# An antibody interface on the toxin RelE

A lone histidine sits in a loop of the site considered here, among lysines, glutamates and aliphatic side chains. The target is the addiction module toxin RelE from unclassified Candidatus Peregrinibacteria, and the binder is an antibody Fv, numbered sequentially along each chain. All structures are computed, and every effect on binding is a model's judgement of the interface rather than a measurement.

Target: MMQILITRYFLQQAKKLKRKFPHLKEDLIKNLESFVPGNEIHIKKSIFKIRIKSQDLNKGKSGGLRSYVYLYQQKNLIIPICIYFKSEQESITEKVLDFHSKKTLEEIITKIAG

Starting design: VH: EVQLVESGGGLIQPGGSLRLSCAASGLTFSDHYMSWVRQAPGKGLEWVSVIYVLGNTYYADSVKGRFTISRDNSKNTLYLQMNSLRAEDTAVYYCARFQYPKDSWGQGTLVTVSS VL: DIQMTQSPSSLSASVGDRVTITCQASQDSIFGINWYQQKPGKAPKLLIYDADKLQTGVPSRFSGSGSGTDFTFTISSLQPEDIATYYCQQDGFYTWTFGQGTRLEIK

The starting design has no reliable predicted pose. Each mutant is made from, and compared with, the best design so far.

## Light-chain CDR-L3 and CDR-L1

Light-chain Y94->R, in CDR-L3, gives a predicted loss. It exchanges an aromatic ring for a flexible cation, but neither version is placed with confidence, so no contacts explain the result.

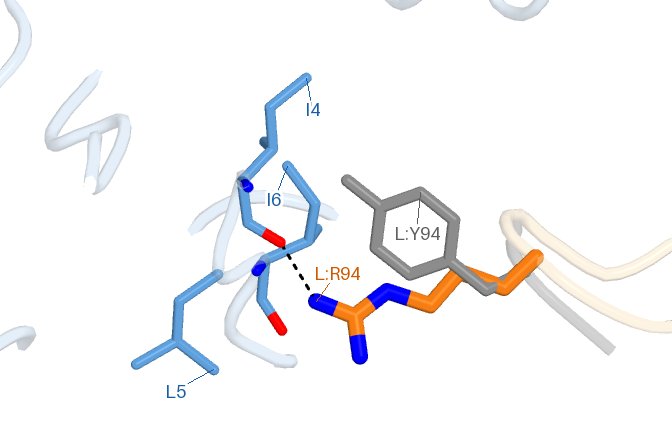
Light-chain Y94->R near target I4, L5 and I6, with the old side chain gray, the new one orange and target residues blue. These views use one predicted model apiece and draw its polar contacts as dashes; the text follows the consensus of the predictions, so the two can differ.

Light-chain I30->V, in CDR-L1, gives a predicted gain and is carried forward. The complex now has a defined pose, in which the valine rests against target L11 and K15 and its backbone hydrogen-bonds to target K18. The shorter side chain may fit this helical surface more easily.

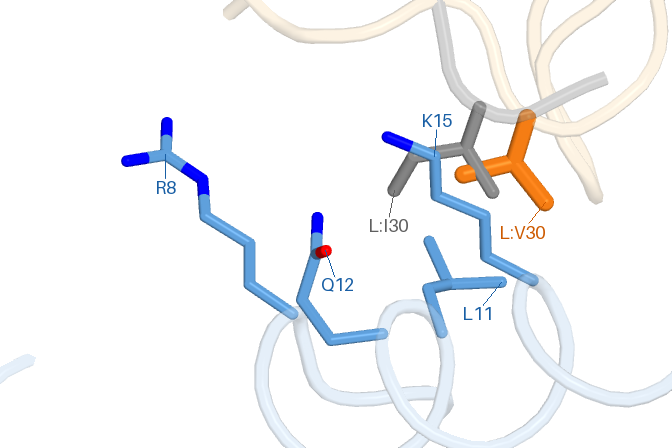
Light-chain I30->V near target R8, L11, Q12 and K15.

With light-chain F93->Y, computed binding goes down sharply. The CDR-L3 phenylalanine lies among target I6, L11, K25, L28 and I29, whereas the mutant cannot be placed reliably. This largely nonpolar patch probably accommodates an added hydroxyl poorly.

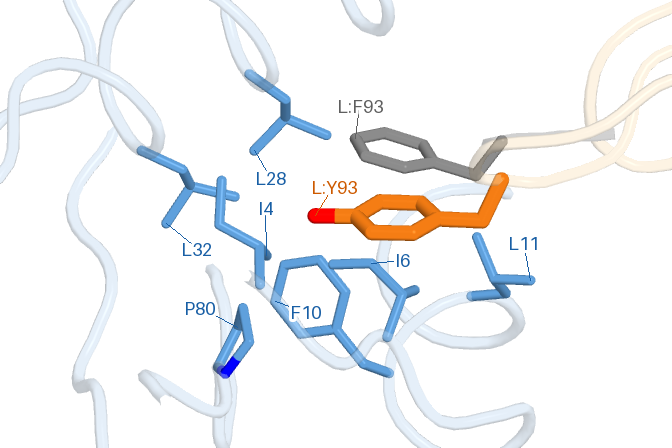
Light-chain F93->Y laid onto the earlier pose, with target I4, I6, F10, L11, L28, L32 and P80.

## Heavy-chain CDR-H2 and the light-chain loops

Heavy-chain T57->A with light-chain G92->A is predicted to weaken binding. The threonine only grazes target Q3, and the glycine backbone hydrogen-bonds to target K25. The mutant's pose is uncertain. An added methyl might disturb the CDR-L3 backbone, but neither mutation is tested alone.

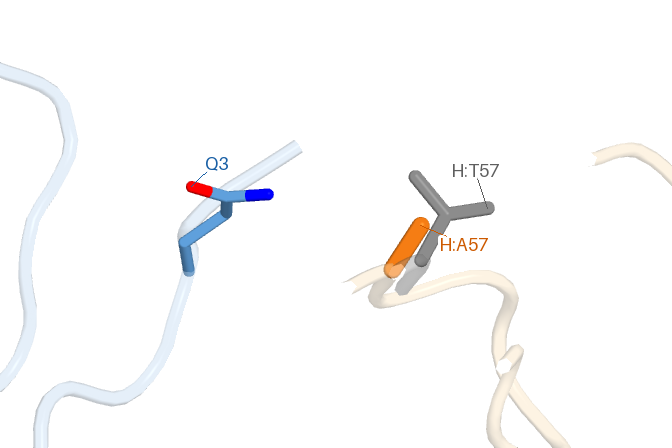
Heavy-chain T57->A near target Q3.

For heavy-chain Y52->K and Y58->L together, predicted binding is reduced. Heavy-chain Y52 lies against target I29 and E33, while heavy-chain Y58 hydrogen-bonds to the backbone of target I4. The mutant has no dependable pose. Leucine's side chain cannot form a hydrogen bond, though the loss of either ring could matter.

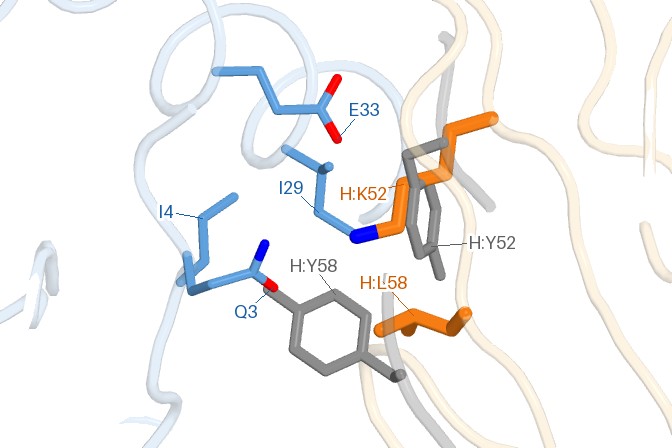
Heavy-chain Y52->K and Y58->L near target Q3, I4, I29 and E33.

Heavy-chain L54->R with light-chain V30->I leaves predicted binding essentially unchanged, and neither is kept. The leucine contacts target E33 and S34, with a backbone hydrogen bond to the former. Arginine stays against target E33 but hydrogen-bonds to target S34 instead. The restored isoleucine still meets target L11 and K15 but lacks the backbone bond to target K18, which light-chain F31 now touches. Isoleucine is therefore compatible with a defined pose in this setting.

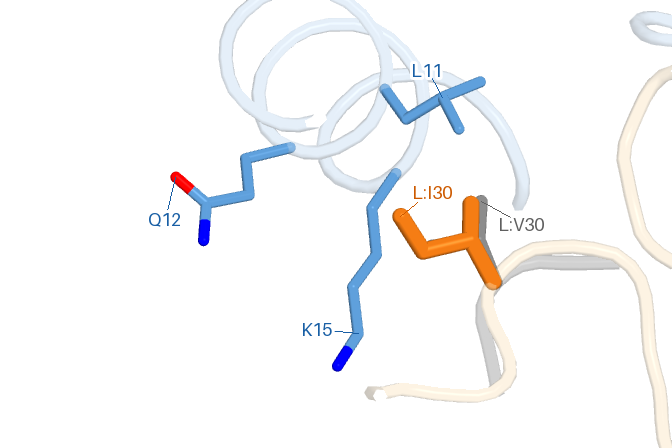
Light-chain V30->I near target L11, Q12 and K15.

Heavy-chain L54->D with light-chain Y94->D brings a large predicted loss. The leucine borders target E33 and S34, the tyrosine covers target I4 and I6, and no clear pose survives their replacement. One aspartate may repel the glutamate, while the other puts charge against nonpolar side chains. Either could be responsible.

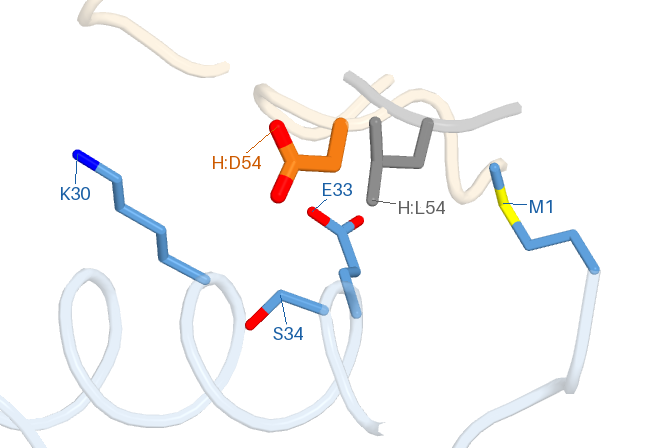
Heavy-chain L54->D near target M1, K30, E33 and S34.

## The light chain along the target's helices

Light-chain F31->Q is predicted to weaken binding greatly. The CDR-L1 ring lies against target L11 and K25, and with glutamine the placement becomes uncertain. A flexible amide is presumably a poor substitute beside a leucine and the hydrocarbon stem of a lysine.

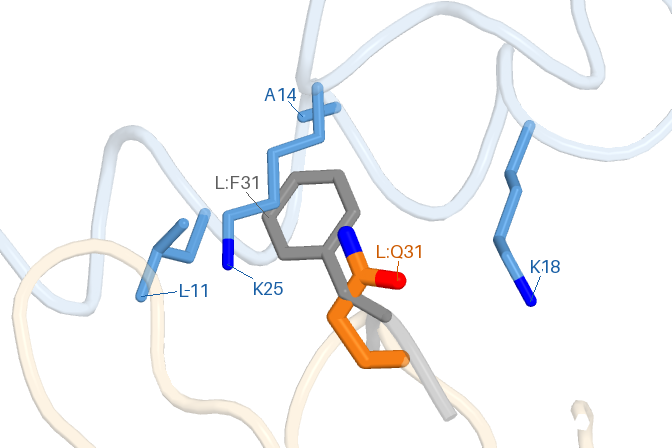
Light-chain F31->Q laid onto the earlier pose, with target L11, A14, K18 and K25.

After light-chain F93->L, computed binding goes down, though less than with tyrosine. The ring's contacts with target I6, L11, K25, L28 and I29 give way to an unresolved pose. Since leucine is also nonpolar, size and shape seem to matter as well as hydrophobicity.

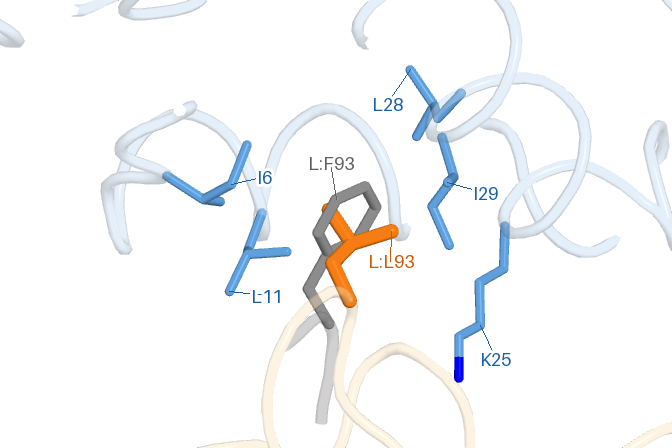
Light-chain F93->L among target I6, L11, K25, L28 and I29.

Light-chain D50->Y, in CDR-L2, gives a predicted loss. The aspartate forms a salt bridge with target K18, which neutral tyrosine cannot replace, and the mutant lacks a trustworthy pose. Charge appears more useful than bulk here.

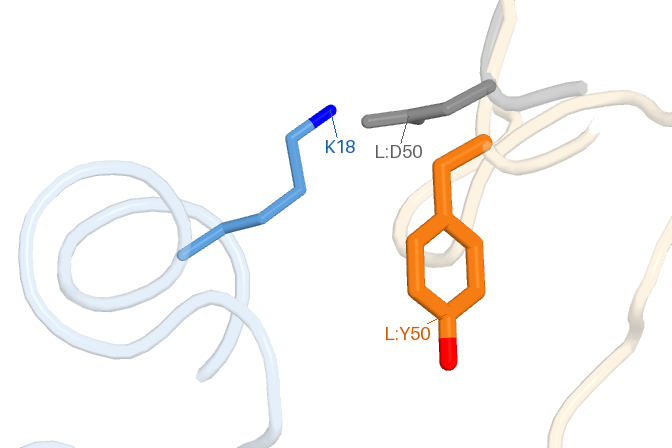
Light-chain D50->Y near target K18.

## Around target E33 and K15

With heavy-chain V53->T and L54->K, predicted binding is improved, and both mutations are carried forward. Threonine, like valine, only brushes target E33. Lysine keeps leucine's packing against that glutamate, loses the backbone bond to it and adds a hydrogen bond to target S34. A cation plausibly suits this acidic neighbour, but arginine makes the same contacts without a net gain in its own pairing, so lysine cannot take sole credit.

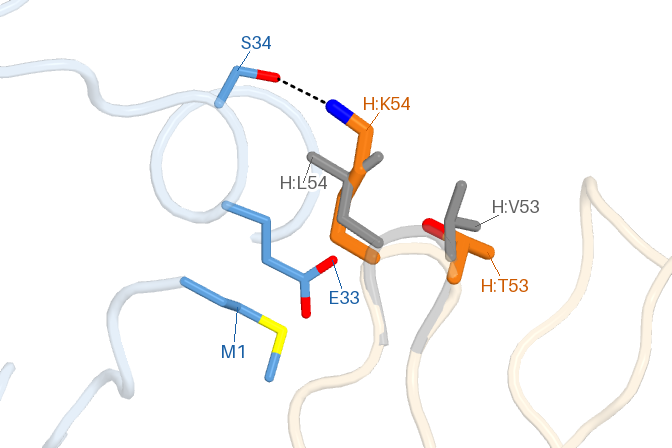
Heavy-chain V53->T and L54->K near target M1, E33 and S34.

Light-chain D28->N with V30->A leaves computed binding about level and is not retained. The aspartate's salt bridge to target K15 gives way to a backbone hydrogen bond to target Q12. Alanine trades valine's packing and its bond to target K18 for a backbone bond to target K15. Light-chain F31 adds contacts with target K15 and K18, and light-chain S29 replaces Q27 against target R8. These shifts may offset what is lost.

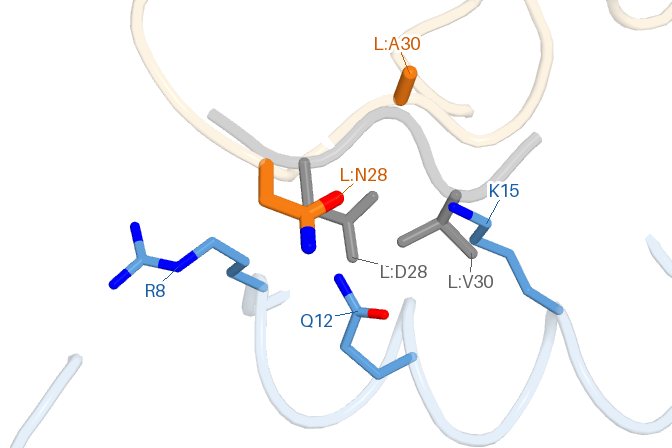
Light-chain D28->N and V30->A, with the old binder laid onto the new pose near target R8, Q12 and K15.

Heavy-chain Y33->F with Y52->R brings a large predicted gain and becomes the best design so far. In CDR-H1, tyrosine only skims target K25 and I29, whereas phenylalanine settles against target E26, I29 and K30. Arginine preserves its predecessor's contacts with target I29 and E33 and adds a salt bridge to the glutamate. Closer packing and charge pairing may both contribute, but they are not tested apart.

Contacts also shift elsewhere. Backbone hydrogen bonds form from heavy-chain D31 to target K30 and from light-chain G92 to target K25, and heavy-chain K54 leans on target S34. Light-chain V30 and F93 lose their backbone bonds to target K18 and K25 respectively, and light-chain Q27 leaves target R8.

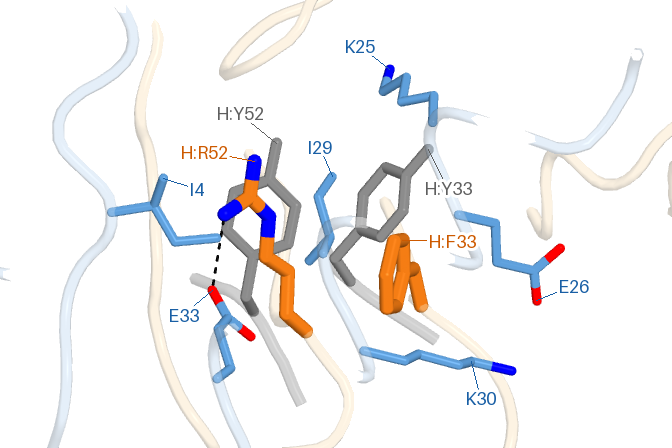
Heavy-chain Y33->F and Y52->R near target I4, K25, E26, I29, K30 and E33.

## The nonpolar patch and the target's N-terminus

Under light-chain F93->T, predicted binding is greatly reduced. Phenylalanine now spans target I4, I6 and I29, of which threonine reaches only I6. The small, polar side chain probably leaves much of the patch uncovered.

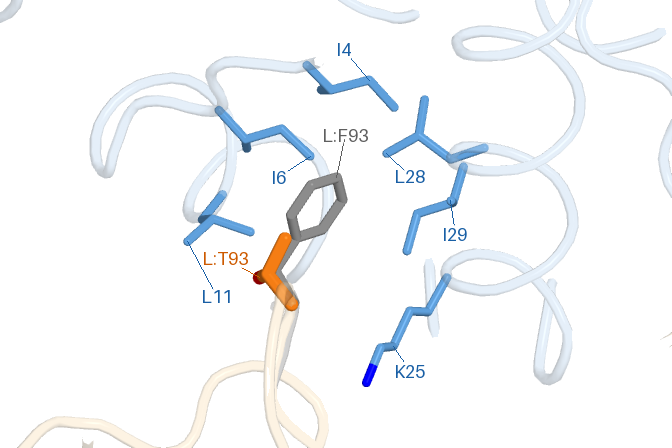
Light-chain F93->T among target I4, I6, L11, K25, L28 and I29.

Heavy-chain N56->D with light-chain F31->P sends computed binding steeply down. The asparagine touches target M1 and hydrogen-bonds to target E33 and the backbone of target M2, while the phenylalanine meets target L11 and K25. The mutant has no settled pose. Aspartate removes a hydrogen-bond donor and places charge beside a glutamate, and proline removes the aromatic ring and constrains the loop. Either change could explain the result.

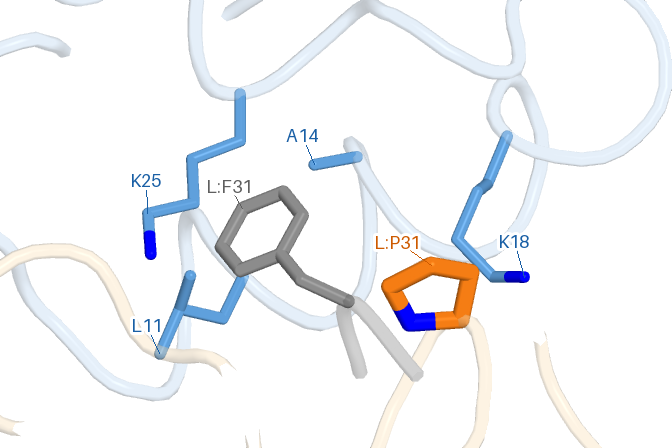
Light-chain F31->P laid onto the earlier pose, with target L11, A14, K18 and K25.

## The whole interface

The best design overall carries light-chain I30->V and heavy-chain Y33->F, Y52->R, V53->T and L54->K. Its interface is confidently modelled, with a large predicted gain over the start.

Final design: VH: EVQLVESGGGLIQPGGSLRLSCAASGLTFSDHFMSWVRQAPGKGLEWVSVIRTKGNTYYADSVKGRFTISRDNSKNTLYLQMNSLRAEDTAVYYCARFQYPKDSWGQGTLVTVSS VL: DIQMTQSPSSLSASVGDRVTITCQASQDSVFGINWYQQKPGKAPKLLIYDADKLQTGVPSRFSGSGSGTDFTFTISSLQPEDIATYYCQQDGFYTWTFGQGTRLEIK

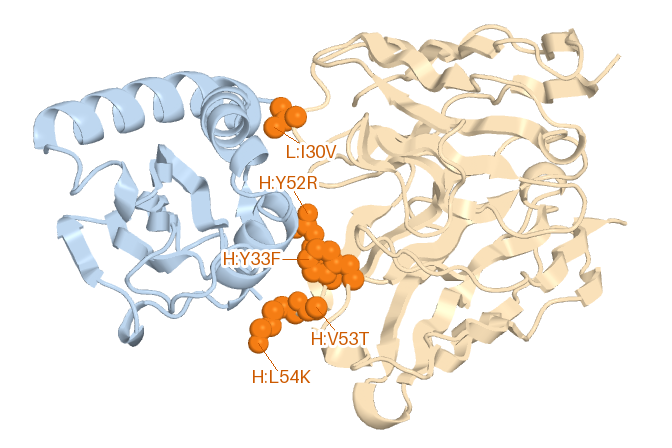
The final complex, with the target pale blue, the binder pale orange and side chains that differ from the start as orange spheres.

The predictions favor aromatic cover for the target's nonpolar surface. The clearest case is light-chain F93, over target I4, I6 and I29, where tyrosine, leucine and threonine all fare worse. Light-chain F31 is preferred against target L11 and K25. Light-chain Y94 lies along target I4 and I6, and heavy-chain F33, supported only by a paired mutation, covers target I29. Valine is favored at light-chain position 30, although other aliphatic residues are tolerated in combination.

Around this core, the predictions favor complementary charge. Light-chain D28, D50 and D91 pair with target K15, K18 and K25 respectively, though the first appears replaceable and the third is untested. Heavy-chain R52, K54 and N56 surround target E33 with positive charge and hydrogen-bond donors. The modelled results argue against acids near that glutamate, against removing the partner of target K18, and against smaller or more polar replacements for the light-chain rings at the interface.